Nanobody variants against a bacterial antibiotic biosynthesis monooxygenase

The target is a bacterial antibiotic biosynthesis monooxygenase, or possibly one domain of it. Its binding site spans helices, strands and loops, and mixes hydrophobic side chains with polar groups and accessible backbone. All structures and binding outcomes here are computational predictions, and none has been measured in an assay.

Target sequence: MDFQDFLRHQFAHVVIGEFKPGKFETAKKLYEEAVLTYKEGFKGAYLLQEPGTDKGISVIFWENVEDMTANHSEAYQHILQQMMPLFAQPPQTTVYELVCEIQPASTED

Starting nanobody: EVQLVESGGGLVQAGGSLRLFCAASGFTIGDYAVAWLRQAPGKRREWVAYIFDDGSPYYADSVRDRFTISRDNAKNTVSLQMNSLKPEDTAIYFCAATLDPLSATSTQRALYDHWGQGTQVTVSS

The predicted pose of the binder on its target:
């Protein structure tokens, strides 16, 4: 119980933003490249787009909050330097704790 | 050895000016996005201004046109020029640095690599 509670803690790095007109696809490629640099503590990444717009939400899950800054590699920083000018205005970032996760029922083999 | 230290706070009359400094030691501040945040007694922490590693500045609406953030990479500092100060600007001012410019709009300490101890600014009416 206590050991599993300790192991079930995950954190979400959530970015809400809007890219300059027509820049979402370029930003998406850079996002994919940035995620590929992650190593220790990375648990998954989701990039959401509001259909027909350049608005998006990134949710990246980490085992510990410290893993977010620990994965600031030189490669990551280089990719972010290319991505930041694509935003129409500074995005908003918030860290959340994952407090409930529900998965579909177990599947086949 | 690695630290971020604010200075330049103090008591000033409404309408006056102050310049805050954020000095880094043990790391190169020029590689970082740097934020100024503030917290008044009994209030939530709020962001004030950000300067990205390329020098691009951004401001909260409440301080736009009154405050100017700038960086001096040769001196390893970031500064905040505060003009036309109001009693509402009274707060402890913190500087914080992050290698992830996506984090620069956050008020959450955990998203910054370095966080200063703060400097008090008091604006009397």
């Amino acid at each position: 119980m206590d050991f599993q509670d300790f192991l079930r803690h995950q954190f979400a790095h959530v970015v809400i933003g809007e890219f300059k007109p027509g820049k979402f696809e370029t930003a998406k490629k850079l996002y994919e490249e940035a995620v590929l640099t992650y190593k220790e503590g990375f648990k998954g990444a989701y990039l959401l787009q509001e259909p027909g717009t350049d608005k998006g939400i990134s949710v990246i899950f980490w085992e510990n909050v410290e893993d977010m800054t620990a994965n600031h590699s030189e490669a990551y920083q280089h990719i972010l330097q290319q991505m930041m000018p694509l935003f129409a205005q500074p995005p908003q970032t918030t860290v959340y704790e994952l407090v409930c996760e529900i998965q579909p029922a177990s599947t086949e083999d | 050895e690695v630290q971020l230290v604010e200075s330049g706070g103090g008591l000033v009359q409404a309408g006056g000016s102050l310049r805050l400094f954020c000095a880094a030691s043990g790391f190169t501040i020029g590689d970082y996005a740097v934020a100024w945040l503030r917290q008044a007694p009994g209030k939530r922490r709020e962001w004030v201004a950000y300067i990205f590693d390329d020098g691009s500045p951004y401001y909260a609406d409440s301080v736009r046109d009154r405050f100017t953030i700038s960086r001096d990479n040769a001196k390893n500092t970031v500064s905040l020029q505060m003009n036309s100060l109001k009693p509402e600007d009274t707060a402890i001012y913190f500087c914080a640095a992050t290698l992830d410019p996506l984090s620069a709009t956050s008020t959450q300490r955990a998203l910054y690599d370095h966080w200063g101890q703060g400097t008090q600014v008091t604006v009397s009416s």

The starting binder engages mostly through its third complementarity-determining region (CDR3), which reaches from the target's His72, Tyr76, Leu80 and Met84 to the strand carrying Thr93 and Val95. CDR2 meets target Gln81, Met84 and Pro90. Each trial makes swaps in the best binder so far, called the incumbent, and is compared with it.

(1) With D31S/Q108A, the binder is expected to bind about as tightly as the starting design. In CDR1, Asp31 has no stable contact, and Ser31 only grazes target Gln77. In CDR3, Ala108 still touches target Val95 but lacks the amide with which Gln108 hydrogen bonds to that residue's backbone. New contacts elsewhere may compensate: binder Ser106 bonds to the backbone of target Thr93, and binder Leu111 reaches target His13 and Met68. Neither swap is kept.

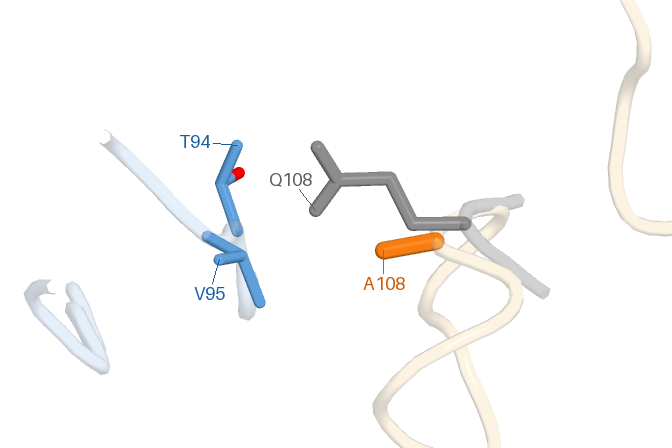
Q108A beside target Thr94 and Val95, with the old side chain in gray, the new one in orange and target residues in blue. Dashes in these pictures mark polar contacts in a single prediction; the text counts only contacts that most of the models share.

(2) For D53H/L111S, the predicted result is parity with the incumbent. His53 in CDR2 preserves the hydrogen bond from Asp53 to target Gln81 and also rests against that residue. In CDR3, the small Ser111 gives up most of the leucine's contact with target Val95, while binder Ser103 gains a hydrogen bond to target His13. Gains and losses may cancel, and the starting design stays.

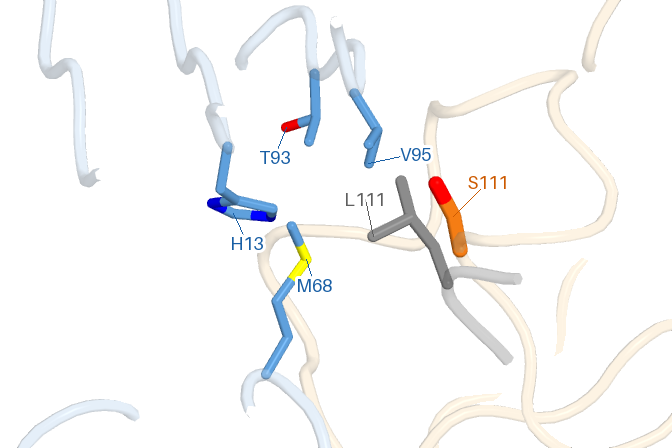
L111S with target His13, Met68, Thr93 and Val95.

(3) Against the incumbent, Y58F/Q108H ties on predicted affinity. Phe58 in CDR2 lies against target Pro90 as Tyr58 does, suggesting that this contact depends on the ring more than the hydroxyl. His108 touches target Val95 without the glutamine's backbone hydrogen bond, and binder Leu111 again picks up target His13 and Met68. The incumbent is unchanged.

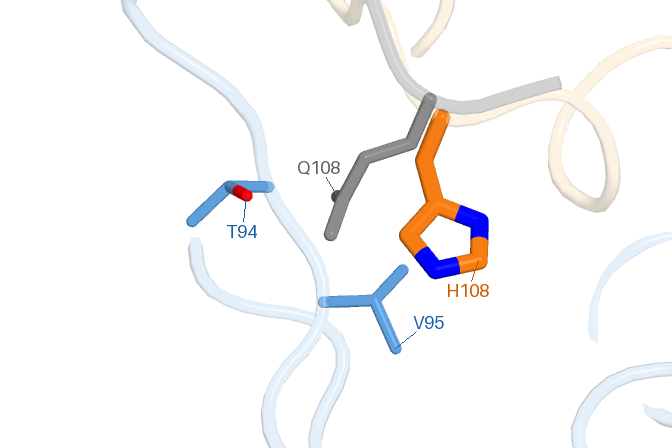
Q108H with target Thr94 and Val95.

(4) With S103D, the binder is expected to bind more tightly. Ser103 in CDR3 only brushes target His13 and Thr93, whereas Asp103 forms a hydrogen bond to His13. A carboxylate is a good acceptor for a histidine ring NH, which plausibly explains the gain from this single swap. S103D is carried forward.

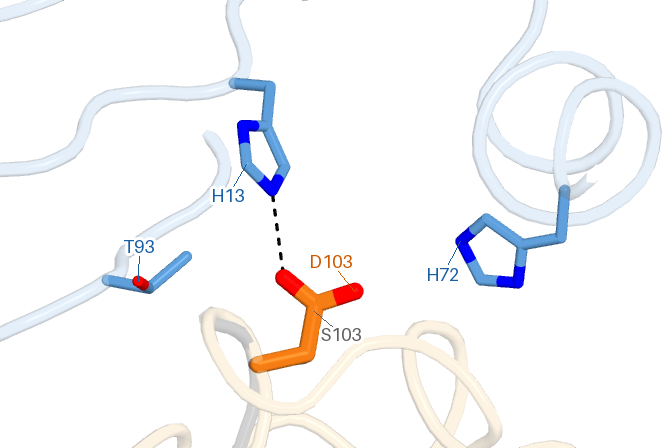
S103D with target His13, His72 and Thr93.

(5) For S106H, the computed result is a large loss in binding relative to the incumbent. Ser106 in CDR3 makes only glancing contact with target Thr93, while His106 lies along Thr93, Thr94 and Val95 and bonds to the Val95 backbone. Further contacts appear with target Val15, His72 and Gln81. However, binder Tyr50 leaves target Pro90, and binder Asp100 and Thr105 lose hydrogen bonds to target His72 and the Pro91 backbone, respectively. The larger side chain may shift the loop at a cost that the new contacts do not repay. The swap is dropped.

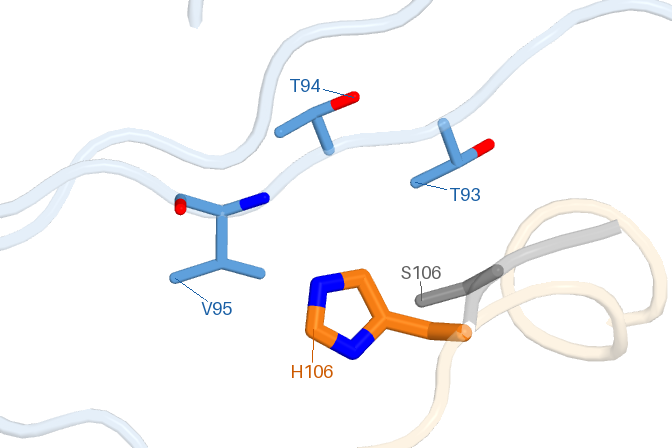
S106H with target Thr93, Thr94 and Val95.

(6) Against the incumbent, Y50A/A110F wins on predicted affinity. Ala50 in CDR2 gives up the tyrosine's contact with target Pro90. In CDR3, Ala110 scarcely reaches target Val65 and Thr69, whereas Phe110 settles against Val65 and Val95. Covering these hydrophobic side chains with a ring is a plausible source of the gain, although neither swap is tested alone. Both are carried forward.

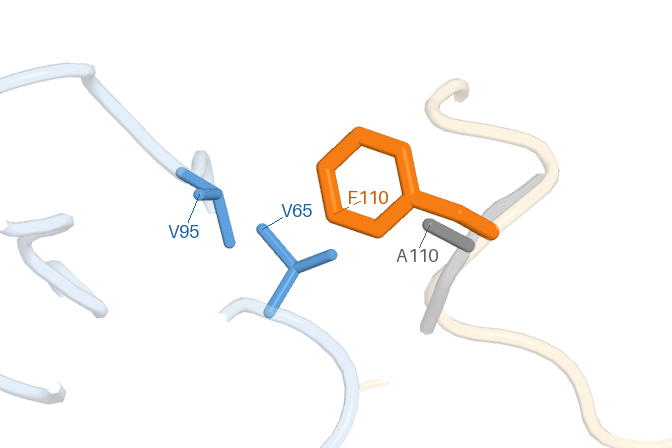
A110F with target Val65 and Val95.

(7) With D100Y/Q108W, the binder is expected to bind far less tightly. In the incumbent's CDR3, Asp100 hydrogen bonds to target His72 and Tyr76 and touches Leu80, while Gln108 lies along target Thr94 and Val95 and bonds to the Val95 backbone. The variant cannot be placed reliably on the target, so its contacts are unknown. Bulky aromatics may fit poorly at one or both of these polar positions. Neither is kept.

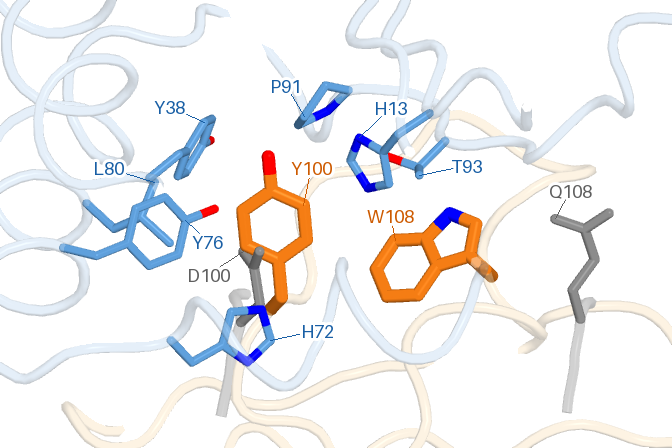
D100Y/Q108W laid onto the incumbent's pose, with target residues including His72, Tyr76, Leu80 and Thr93.

(8) For F110Y/L111Q, the predicted result is a large loss in binding. Tyr110 meets target Val65 and Val95 as the phenylalanine does, and Gln111 retains the leucine's contact with Val95, so the contacts do not explain the result. Both swaps bring polar groups to a hydrophobic surface, where shedding their water could be costly. The incumbent stands.

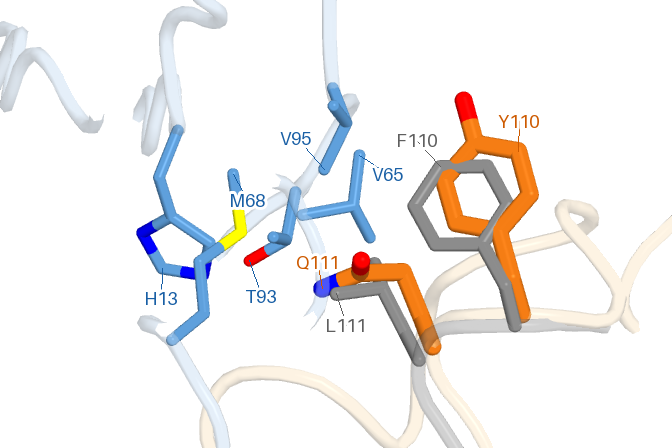
F110Y/L111Q with target His13, Val65, Met68, Thr93 and Val95.

(9) Against the incumbent, D31N ties on modelled affinity. Neither aspartate nor asparagine at this CDR1 position has a lasting contact with the target, so removing the charge appears to matter little. Asp31 stays.

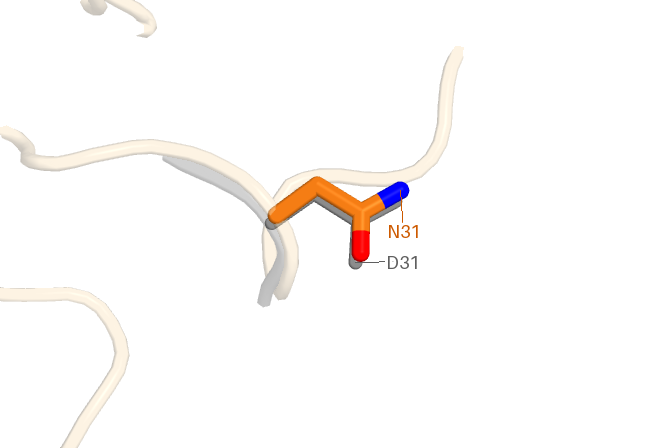
D31N, with no target residue near enough to draw.

(10) With L111M, the binder is expected to bind about as tightly as before. Met111 rests on target Val95 just as Leu111 does, consistent with one hydrophobic side chain standing in for another of similar size. The swap is not adopted.

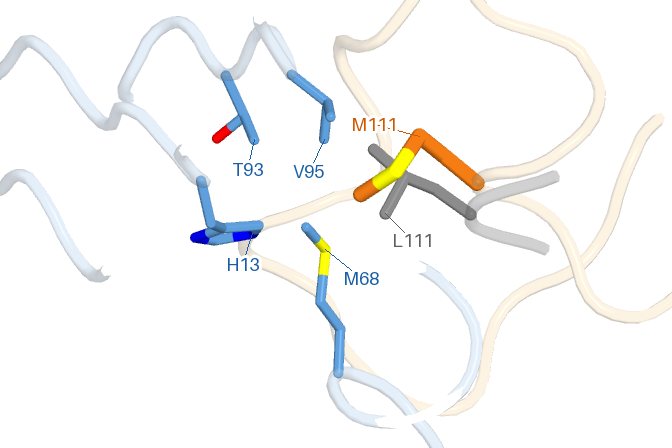
L111M with target His13, Met68, Thr93 and Val95.

(11) For D103E/L111K, computed binding falls far below the incumbent's. The swaps replace Asp103, which bonds to target His13, and Leu111, which touches target Val95. The variant's modelled placement is too uncertain to assign new contacts. Glutamate may be too long for the histidine, or lysine may put a charge on a nonpolar patch, but the two effects cannot be separated. Both swaps are dropped.

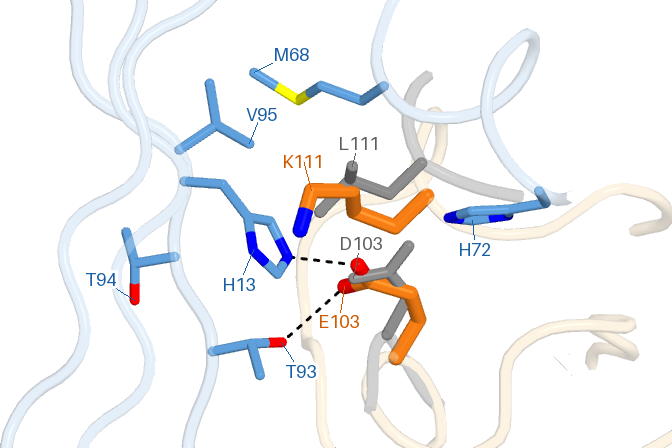
D103E/L111K with target residues including His13, Met68, His72 and Val95.

(12) Against the incumbent, Q108A loses on predicted affinity. Gln108 contacts target Thr94 and Val95 and bonds to the Val95 backbone, whereas Ala108 now holds no stable contact. Binder Ser106 gains contact with target Thr93, and binder Leu111 with target His13 and Met68, apparently without making up the difference. The same swap is part of a tie in trial 1, so its cost seems to depend on the rest of the binder. Gln108 is retained.

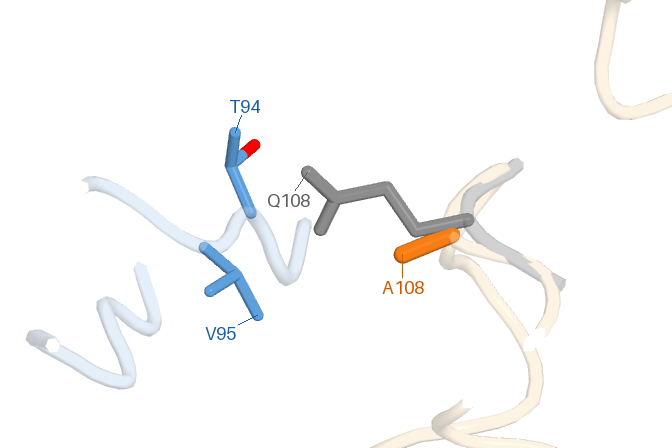
Q108A with target Thr94 and Val95.

(13) With Y58R, the binder is expected to bind less tightly. Arg58 still touches target Pro90, so no missing contact accounts for the decline. Aromatic rings stack well on proline, and a flexible, charged side chain is probably a poorer partner, which also fits the tolerance of Phe58 in trial 3. Tyr58 stays.

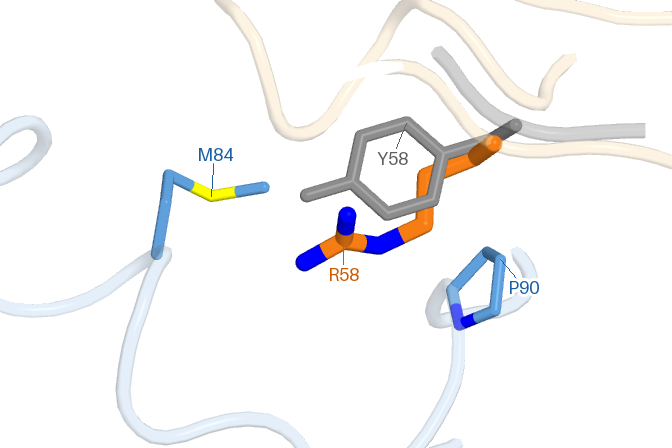
Y58R with target Met84 and Pro90.

(14) For Q108M/L111F, the predicted result is a large loss relative to the incumbent. Met108 still touches target Val95 but loses the backbone hydrogen bond and the contact with Thr94. Phe111 spreads beyond target Val95 to His13 and Thr93. The missing bond, crowding by the larger ring, or both may be responsible. Neither swap is kept.

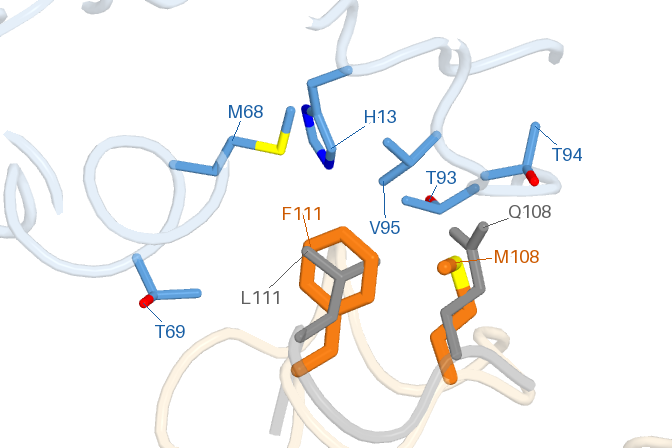
Q108M/L111F with target residues including His13, Thr93, Thr94 and Val95.

(15) Against the incumbent, D100L/T105Q loses heavily on computed affinity. Leu100 remains against target His72 and Tyr76 but cannot make the aspartate's hydrogen bonds to them, and it no longer touches Leu80. Also in CDR3, Gln105 trades the threonine's bond to the backbone of target Pro91 for contact with Pro90, and binder Pro101 comes away from target Met84. Simple packing seems a poor substitute for these hydrogen bonds, though each swap's share is unknown. The incumbent stands.

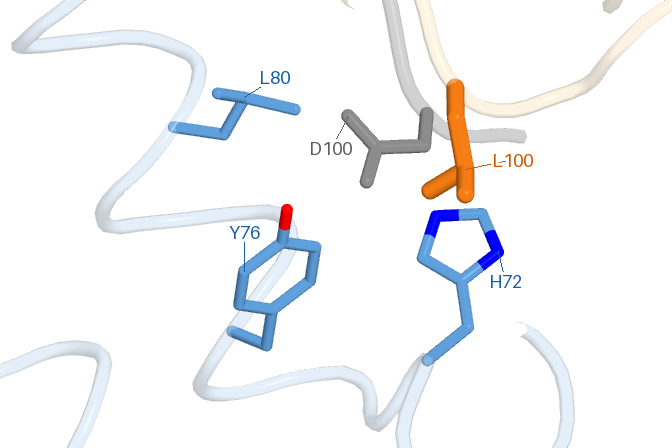
D100L with target His72, Tyr76 and Leu80.

(16) With A50Y/F52L, the binder is expected to bind more tightly. Returning tyrosine to position 50 restores the contact with target Pro90 that alanine lacks, and nearby in CDR2, Leu52 takes the phenylalanine's place against target Met84. The binder's framework residue Trp47 also meets Pro90, and its Leu99 gains contact with target His72. A fuller aromatic cluster around the proline may explain the gain, perhaps helped by the smaller residue at 52. Both swaps are carried forward.

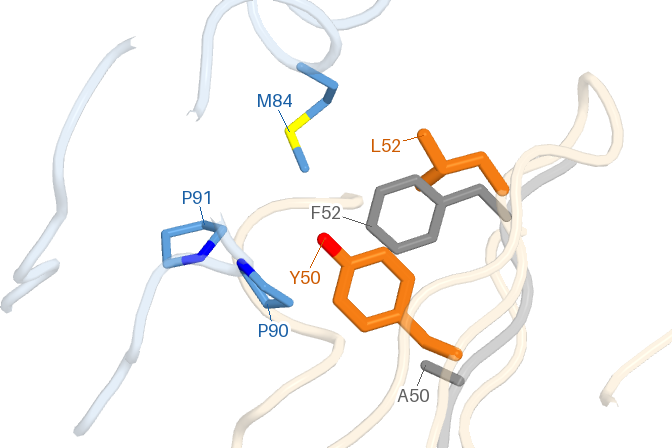
A50Y/F52L with target Met84, Pro90 and Pro91.

(17) For D31N on this new incumbent, the predicted result is parity. Position 31 again has no stable target contact with either side chain. Binder Leu52 loses touch with target Met84, with no evident effect on computed binding. The swap is not kept.

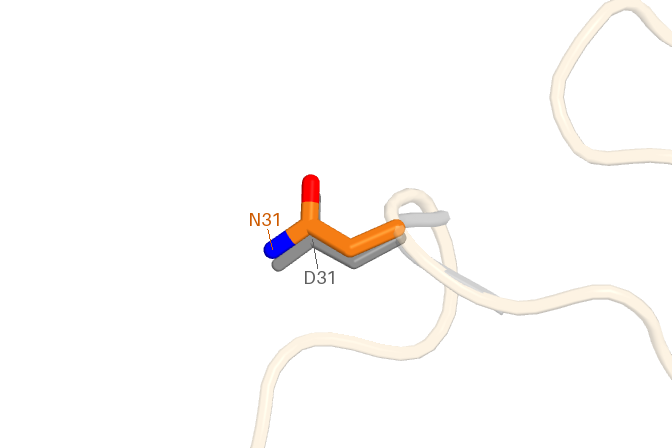
D31N, with no target residue within drawing distance.

The best design overall comes from trial 16. It differs from the start by F52L/S103D/A110F, is predicted to bind far more tightly, and has a confidently modelled interface.

Final nanobody: EVQLVESGGGLVQAGGSLRLFCAASGFTIGDYAVAWLRQAPGKRREWVAYILDDGSPYYADSVRDRFTISRDNAKNTVSLQMNSLKPEDTAIYFCAATLDPLDATSTQRFLYDHWGQGTQVTVSS

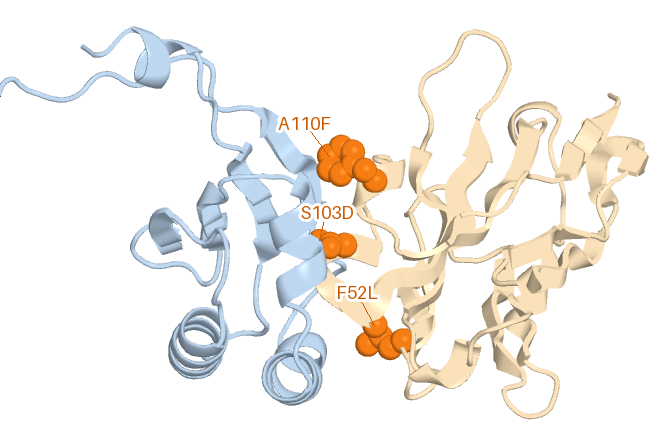
The final complex, with the target in pale blue, the binder in pale orange and side chains that differ from the start as orange spheres.

The predictions favor a CDR3 that combines well-placed hydrogen bonds with hydrophobic cover. Short acidic side chains suit binder positions 100 and 103, facing target Tyr76 and His72 in the first case and His13 in the second. Binder Thr105 and Gln108 supply polar groups for the target backbone at Pro91, Thr93 and Val95. Binder Phe110 covers target Val65 and Val95, with leucine or methionine serving about equally at 111. Binder Pro101 and Leu102 together cover target Leu80, Met84 and Phe87, although neither is varied here.

Outside CDR3, the best predicted design surrounds target Pro90 with the aromatic Trp47, Tyr50 and Tyr58, sets the hydrophobic Leu52 against target Met84, and offers Asp53 to target Gln81. Binder position 31 appears indifferent to the swaps tried. On their own, histidine at 106, arginine at 58 and, in a later incumbent, alanine at 108 each weaken predicted binding. The predictions also disfavor, with blame harder to assign, paired swaps that put aromatic or hydrophobic residues at 100, large hydrophobic residues at 108, or glutamine or lysine at 111. Touching more of the target is not enough: the favored side chains match the local chemistry and leave the loop's main hydrogen bonds in place.